# Editing a nanobody against a staphylococcal SF4 helicase domain protein

The modelled binding site covered the target's N-terminal strand, a loop carrying both charged and hydrophobic side chains, and parts of the neighbouring helices. The target was an SF4 helicase domain-containing protein from Staphylococcus, and the binder was a 122-residue nanobody (VHH).

Target sequence: MIDRLSTEEAILANLMKNPDLFPKFKLRTDMFVDEDIRKIIDYIKDVGVVNPNEIYFKCRDDKDFVDVKRFTQISKSNGTDRMFFMDDQINLLDDYITRKAIEGSQNFLSNPSKKDFVYLLDELNSLKDITIEKSNKTDEFLSQVMESVLSDEPPQTIHTGFGKLDGLIHGFERGQLNVIAARPSMGGVSPLQQAIVV

Starting nanobody: QWQLVESGGGLVQAGGSLRLSCTASGFIDSIKSMGWYRQTAGNEREWVAAITRNGDTEYADSVKGRFTISRDNAKNTVYLQMNSLKPEDTAVYYCAARAFIGRGGLEYVYYWGQGTPVTVSS

A model of the two together, with the target as the first chain:
Amino acid sequence: MIDRLSTEEAILANLMKNPDLFPKFKLRTDMFVDEDIRKIIDYIKDVGVVNPNEIYFKCRDDKDFVDVKRFTQISKSNGTDRMFFMDDQINLLDDYITRKAIEGSQNFLSNPSKKDFVYLLDELNSLKDITIEKSNKTDEFLSQVMESVLSDEPPQTIHTGFGKLDGLIHGFERGQLNVIAARPSMGGVSPLQQAIVV
Amino acid sequence: QWQLVESGGGLVQAGGSLRLSCTASGFIDSIKSMGWYRQTAGNEREWVAAITRNGDTEYADSVKGRFTISRDNAKNTVYLQMNSLKPEDTAVYYCAARAFIGRGGLEYVYYWGQGTPVTVSS
Repeated sequence: MIDRLSTEEAILANLMKNPDLFPKFKLRTDMFVDEDIRKIIDYIKDVGVVNPNEIYFKCRDDKDFVDVKRFTQISKSNGTDRMFFMDDQINLLDDYITRKAIEGSQNFLSNPSKKDFVYLLDELNSLKDITIEKSNKTDEFLSQVMESVLSDEPPQTIHTGFGKLDGLIHGFERGQLNVIAARPSMGGVSPLQQAIVV
Repeated sequence: QWQLVESGGGLVQAGGSLRLSCTASGFIDSIKSMGWYRQTAGNEREWVAAITRNGDTEYADSVKGRFTISRDNAKNTVYLQMNSLKPEDTAVYYCAARAFIGRGGLEYVYYWGQGTPVTVSS
């Protein structure tokens, strides 16, 4: 039995069904692609709490906001499992970093110059610093840092998206510290021994 | 094709314990995490617990402190240790796995097992 859901829809559905997750929401609005979801995220950030009933009434009463049928469809999605909330945010952040890196590279290729190459490097370096913290994030963050310096010590097992790293990856074990961090564009992975913290 | 096979269900007295197992077979490199849901007749499936490939765990409030999820990566198996069982824990328990199907994890699917019934008698 198979249910299909976009990552952005899963994040929002999780917030609607589990409003207590909002303190663990770490993404900026511009990291989302879906315009309806962006509007809802902005509204939540403006209000400072997740109240699904108030969002429903906003959709109903403001025709320029989000269609109430669309909001209801997202809110009832099967992808509302609490455990995926942080992982889904990491996946969307990885997609955002990829999108920004592609955009910067395309801009450079349109008018290549030494000046534009330096600009591209500055943009890529700023993307490296973007991270998402979980409540127990230490081991995940350290693993992201260790992977960016693969030549030094045996790297740690890291949690990542499989598509970019399939050819490089063996073993994904990390501690129970709730650690999640963004991947630099220079992905590579190594096994890690980690303590589990619940 | 990928399959999730649950085992370990059965009848137990209130206050007792059961250990559920879920083994994933086939090619599963895209599976990011596994977990347990439960369902009573006429109700929606209720999330119970989950564990990621990194070993991060989460629990529903109704089972926190009584249930423990764990995994054996070598066997592609996830366990649910259920202690201090109550009649309210009576349900069919389903194993679930989440896998990526899109570039960079933009879309995912859940895979579901067939379920293993658990009955807790008072």

All structures and outcomes were computed, and none had experimental support. Residues were numbered sequentially along each chain, without an antibody numbering scheme. A script chose the edits and applied them to the best design so far, called the template.

## Variant 1: E107Y/Y108V

With E107Y/Y108V in CDR3, the binder was predicted to bind far more readily. The starting design could not be placed reliably on the target, so there were no old contacts to compare. Now Y107 lay against target R4 and S6, while V108 rested on target L5 and formed a backbone hydrogen bond with it. This suggested that CDR3 had paired with the target strand, an extended arrangement that suits valine, although neither edit was isolated. The variant became the template.

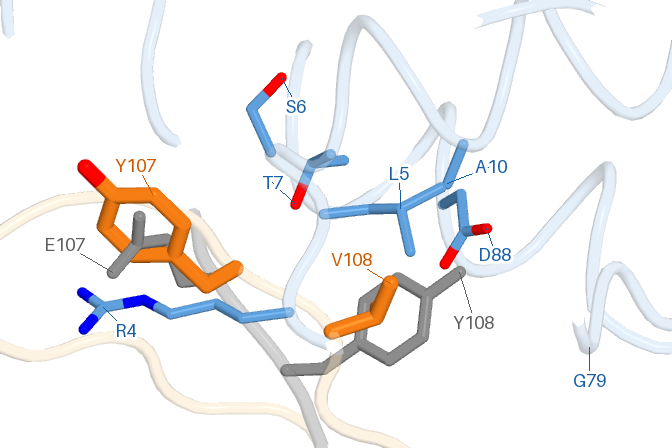
Y108V and E107Y near target R4, L5 and S6, with old side chains gray, new ones orange and target residues blue. Dashes in these pictures mark polar contacts in a single prediction; the discussion ignores those that don't recur across predictions.

## Variant 2: F100L/Y107W/Y110K

F100L/Y107W/Y110K, placed in the template, seemed highly unfavorable to predicted binding. F100 had touched target N91, and Y107 target R4 and S6. Y110 had bridged two parts of the site, pairing its backbone with target D3 while its side chain packed and hydrogen-bonded at target G79. No reliable pose remained, perhaps partly because flexible lysine could not replace that ring.

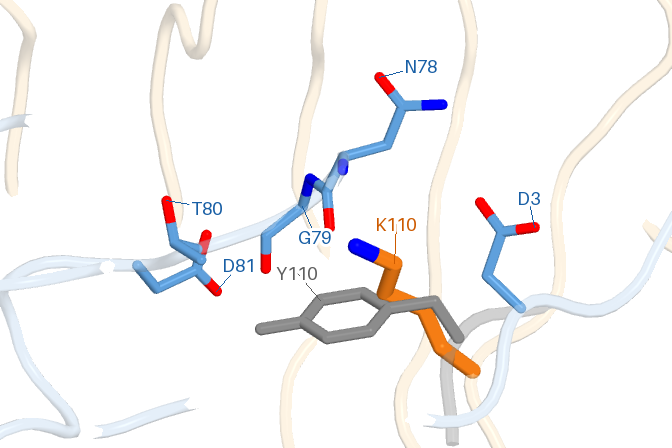
Y110K laid onto the template's pose, near target D3, G79 and D81.

## Variant 3: A50M/T52I

The A50M/T52I change in CDR2 hurt predicted binding. A50 had only grazed target D81 and M83, whereas M50 pressed against target M83 and F84. Position 52 traded target M83 for F84. The pose shifted, separating framework Y37 from target G79 and ending the packing of binder V108 on target L5. The extra hydrophobic bulk may have cost more elsewhere than it gained locally.

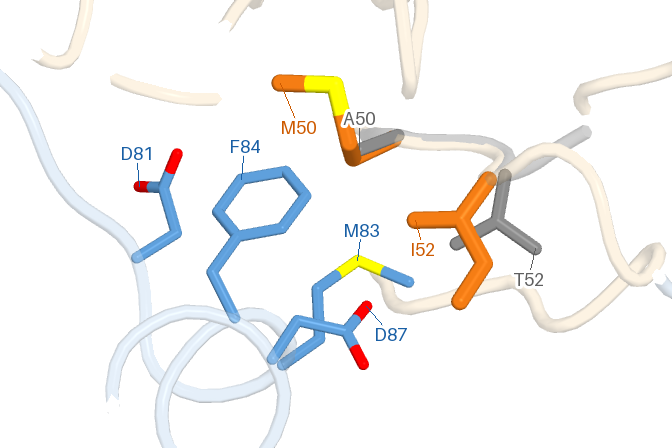
T52I and A50M near target M83 and F84, with the old binder laid onto the new pose.

## Variant 4: E58D/F100V/Y107E

Carrying E58D/F100V/Y107E, the binder was expected to bind more readily. The restored E107 formed a salt bridge with target R4 in place of tyrosine's packing. The shorter D58 still touched target M83 but lost a hydrogen bond to its backbone, and V100 scarcely reached target N91.

Binder Y37 exchanged hydrogen bonds to target G79 and D81 for one to the target T80 backbone. Binder W47 gained target R82, and V108 moved its packing from target L5 to A10. Charge pairing was a plausible contributor, but the edits were not separated. This became the template.

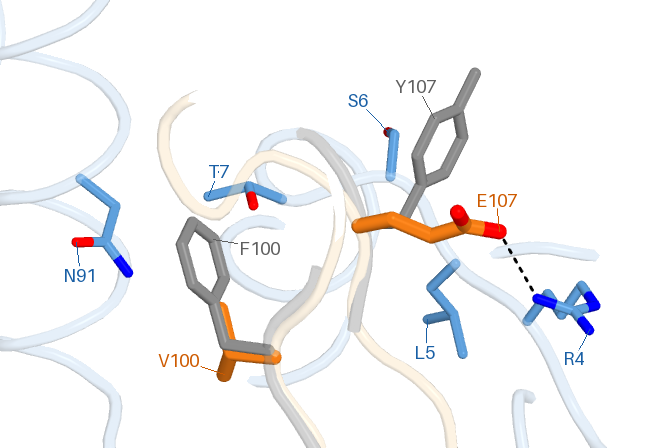
Y107E and F100V near target R4, S6 and N91.

## Variant 5: S33P/R103G/E107Y

In the template, S33P/R103G/E107Y appeared unfavorable to modelled binding. P33 kept serine's contact with target F84, and position 103 had no steady partner before or after. Y107 lay along target R4, L5 and S6 but gave up the salt bridge. The pose shifted, and framework E44 also lost its salt bridge to target K17. Those losses may have outweighed the new packing.

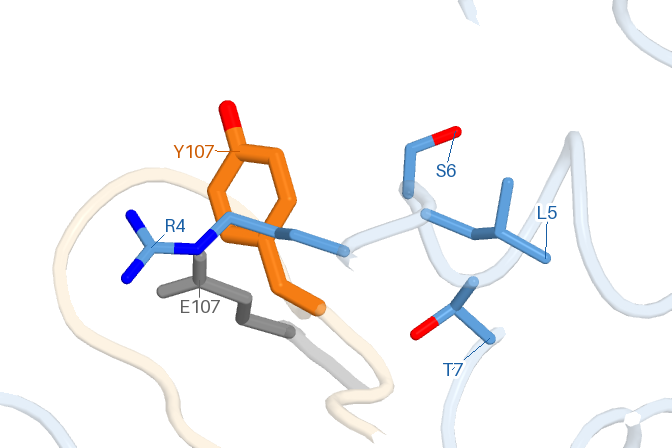
E107Y near target R4, L5 and S6, with the old binder laid onto the new pose.

## Variant 6: R103K/L106I/Y110R

The R103K/L106I/Y110R change hurt predicted binding severely. R103 had held no lasting contact, but L106 had hydrogen-bonded to target T7 through its backbone and leaned on target D95. Y110 had linked target D3 with G79 and D81. The variant had no dependable placement, so the edits at 106 and 110 were suspects only from their old contacts.

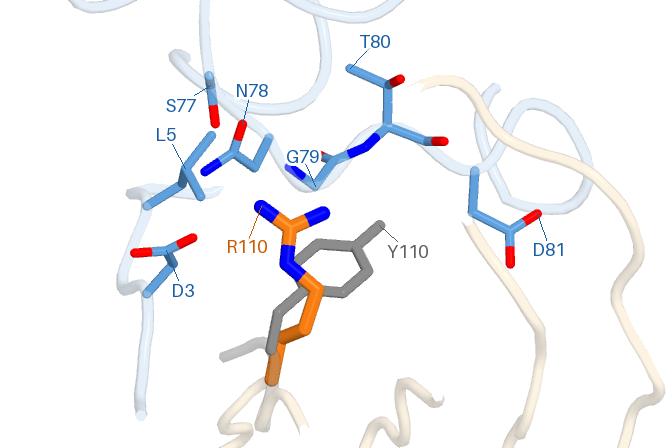
Y110R laid onto the template's pose, near target D3, G79 and D81.

## Variant 7: T57S/G104D/L106Y

Given T57S/G104D/L106Y, the binder was predicted to bind far less readily. Position 57 still brushed target M83, and position 104 swapped a faint contact with target N91 for one with K164. Y106 touched target D95 and K164 and kept a hydrogen bond to target T7, but lost the backbone pairing there. In the shifted pose, binder T52, V108 and W112 lost contacts with target M83, A10 and D3, respectively. Tyrosine's bulk, or an aspartate near acidic target D95, may have displaced CDR3.

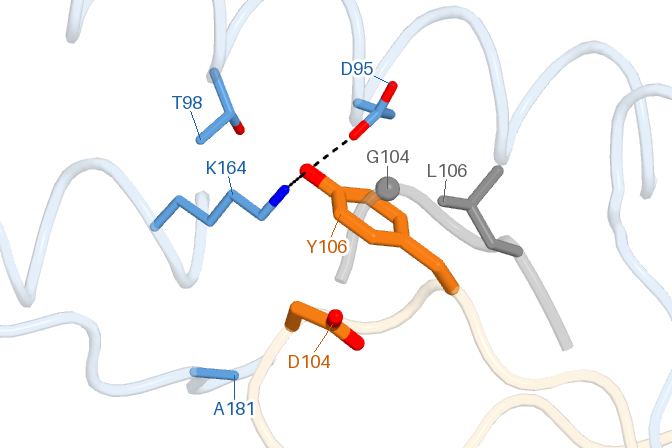
L106Y and G104D near target D95 and K164, with the old binder laid onto the new pose.

## Variant 8: D58I/R98S/L106I

D58I/R98S/L106I seemed strongly unfavorable to computed binding. D58 had touched target M83, L106 had held target T7 and D95, and R98 had lain against target F84 while forming a salt bridge with target D88. No trustworthy complex emerged. Serine offers neither arginine's reach nor its charge, though the branching of I106 close to the backbone could also have mattered.

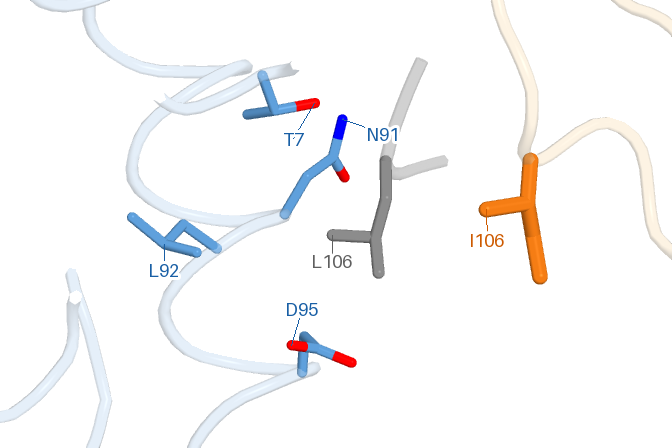
L106I laid onto the template's pose, near target T7, N91 and D95.

## Variant 9: S33M/D58T/G105S

The S33M/D58T/G105S change greatly hurt predicted binding. M33 and T58 kept their positions' contacts with target F84 and M83. The G105 backbone had hydrogen-bonded to target T7, whereas S105 merely skimmed target D95. The binder shifted, losing its E44 salt bridge to target K17 and its W47 contact with target R82. The loop may have needed glycine's flexibility, or methionine may have crowded target F84.

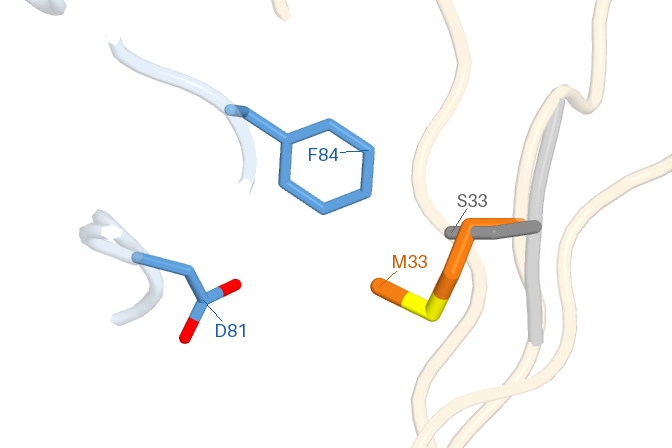
S33M near target D81 and F84, with the old binder laid onto the new pose.

## Variant 10: R98L/Y111M

With R98L/Y111M, the binder was expected to bind much less readily. R98 had engaged target F84 and D88, and Y111 had rested on target I2. The model could no longer place the binder with confidence. Leucine could not supply a salt bridge, but removal of the ring at 111 may have contributed too.

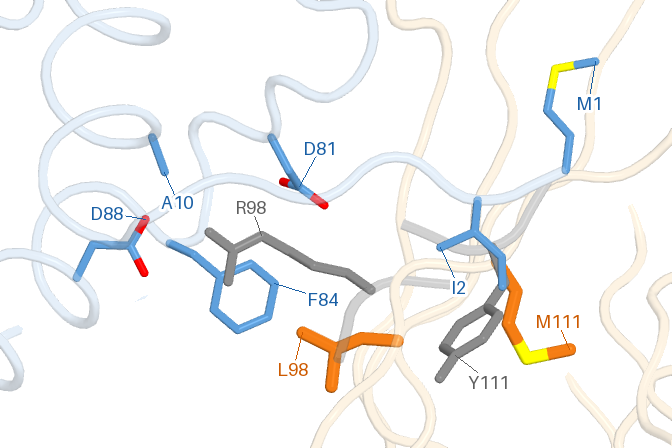
R98L and Y111M laid onto the template's pose, near target I2, F84 and D88.

## Variant 11: V108F

V108F alone appeared unfavorable to predicted binding. F108 kept valine's backbone bond to target L5 and its contact with target A10, and added packing on L5. Binder I101 and V109 gained contacts with target R4 and I2, but Y37 lost its hydrogen bond to target T80. The added packing did not explain the decline; possibly the ring was too large for the nearby framework to seat well.

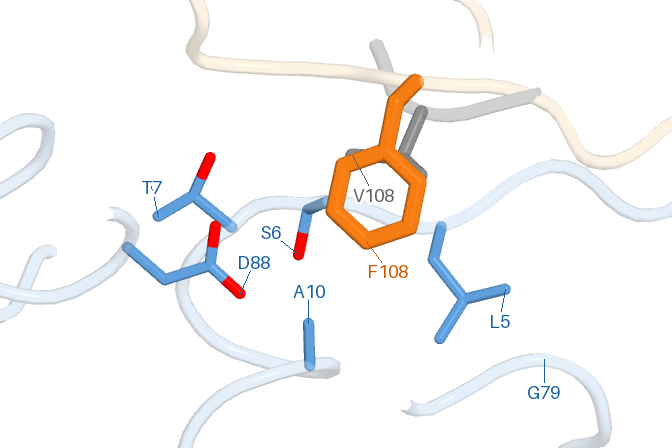
V108F near target L5 and A10, with the old binder laid onto the new pose.

## Variant 12: T52Q/I101L/G105E

The T52Q/I101L/G105E change sharply hurt modelled binding. T52 had contacted target M83, I101 had grazed target R4, and G105 had bonded to target T7. No credible pose was found afterwards. As in variant 9, replacing G105 might have strained the loop, but the accompanying edits left that uncertain.

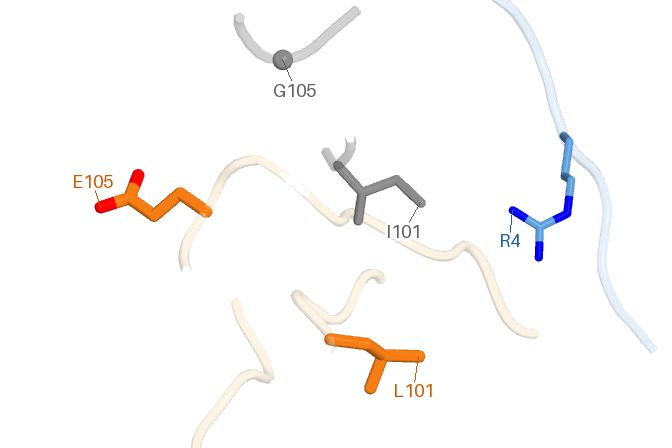
G105E and I101L laid onto the template's pose, near target R4.

## Variant 13: G104A

Carrying G104A, the binder was predicted to bind about as before. Glycine had scarcely reached target N91, while alanine sat against target D95. Framework R45 lost its contact with target N78. The position apparently had room for a methyl group without benefiting from it, and the template stayed unchanged.

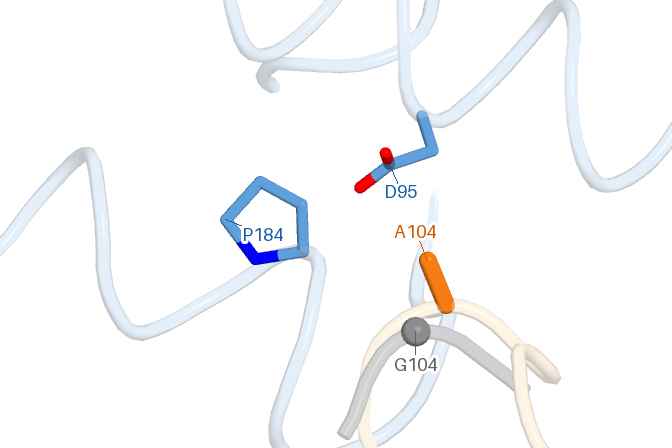
G104A near target D95 and P184.

## Variant 14: R98M

R98M, placed in the template, seemed highly unfavorable to predicted binding. Arginine had packed against target F84 and paired with target D88; with methionine, there was no reliable pose. This single edit isolated the importance of R98. Since methionine retains a long, flexible chain, the missing charged group was the likely cause, consistent with the serine and leucine variants.

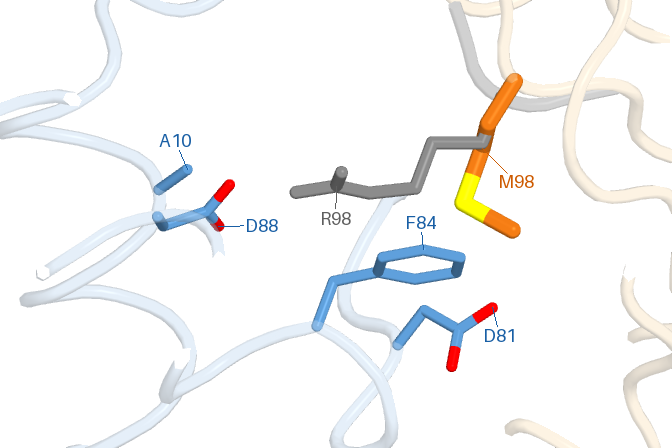
R98M laid onto the template's pose, near target F84 and D88.

## Variant 15: L106P/E107V/Y110W

The L106P/E107V/Y110W change badly hurt computed binding. The old residues had held target T7, R4 and D3, respectively, and the variant's placement was too uncertain to assign contacts. Each edit had a plausible cost: proline lacks a backbone hydrogen-bond donor, valine has no charge to offer target R4, and tryptophan lacks the hydroxyl that had reached the target D81 backbone.

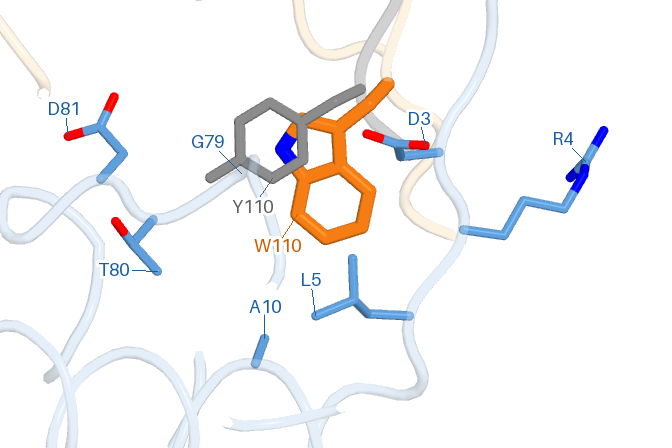
Y110W laid onto the template's pose, near target D3, G79 and D81.

## Variant 16: G104R

With G104R, the binder was predicted to bind more readily. In place of glycine's faint contact with target N91, arginine formed a salt bridge with target D95 and lay against target T98. Framework W47 also gained a hydrogen bond to target D81. Alanine had touched the same aspartate without benefit, which pointed to charge and reach as the useful additions. This became the template.

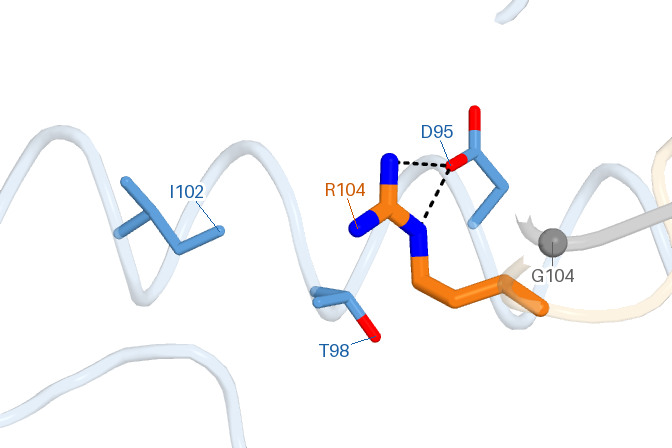
G104R near target D95, T98 and I102.

## Variant 17: Y110Q/Y111F

Y110Q/Y111F appeared very unfavorable to modelled binding. Y110 had nestled against target L5 and G79 and hydrogen-bonded to target D3 and D81, while Y111 had touched target I2. No dependable pose remained. Phenylalanine preserved the ring at 111, making Y110Q the likelier cause, although position 110 was never edited alone.

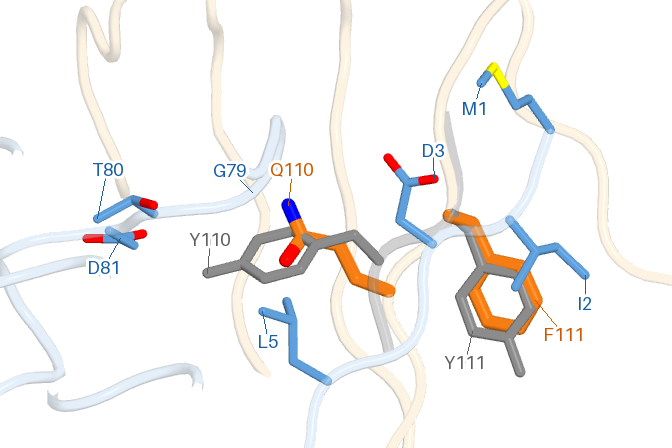
Y110Q and Y111F laid onto the template's pose, near target I2, D3 and G79.

## Variant 18: A50T/R104W

The A50T/R104W change hurt predicted binding. T50 turned alanine's marginal contacts into a hydrogen bond with target D81 and packing on target M83. W104, however, lost arginine's hold on target D95 and T98 and found no steady partner. The lost salt bridge probably outweighed the CDR2 contacts, though enlarging position 50 might itself have been costly.

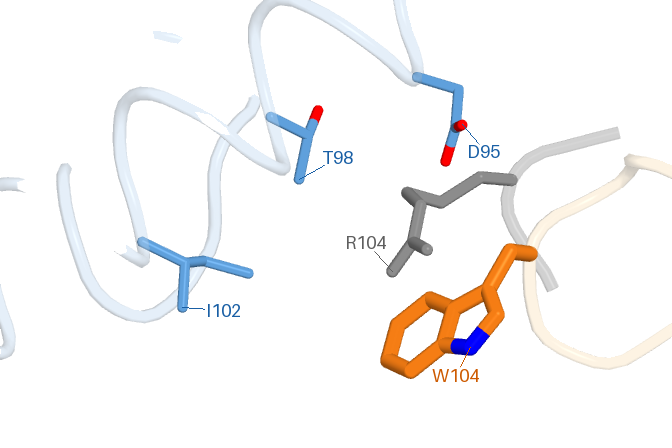
R104W near target D95, T98 and I102.

## The resulting design

Variant 16 was the best overall, with a confidently modelled interface and far better predicted binding than the start. It carried E58D/F100V/G104R/Y108V, position 107 having returned to glutamate.

Final nanobody: QWQLVESGGGLVQAGGSLRLSCTASGFIDSIKSMGWYRQTAGNEREWVAAITRNGDTDYADSVKGRFTISRDNAKNTVYLQMNSLKPEDTAVYYCAARAVIGRRGLEVVYYWGQGTPVTVSS

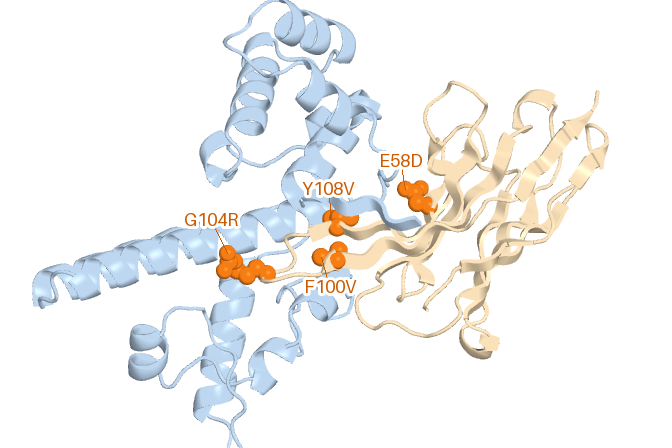
The whole final complex, with the target pale blue, the binder pale orange and side chains that differ from the start as orange spheres.

## What this target wanted from a binder

The predictions favored a CDR3 running along the target's N-terminal segment, with binder L106, V108, Y110 and framework W112 pairing backbones with target T7, L5, D3 and M1. Compact valine suited 108 better than phenylalanine. Opposite charges surrounded this pairing: binder R98 with target D88, R104 with target D95, E107 with target R4, and E44 with target K17. Single edits supported both arginines, while the acidic pair rested on less direct evidence.

At the target loop, the favored design used aromatic Y37, W47 and Y110 against target G79 to R82, and small S33, T52 and D58 against target M83 and F84. The predictions argued against removing the charge at 98. Combined edits also suggested avoiding replacements of G105, L106 or Y110, and extra bulk at 33, 50 or 52, where packing was kept or added in several variants without better predicted binding.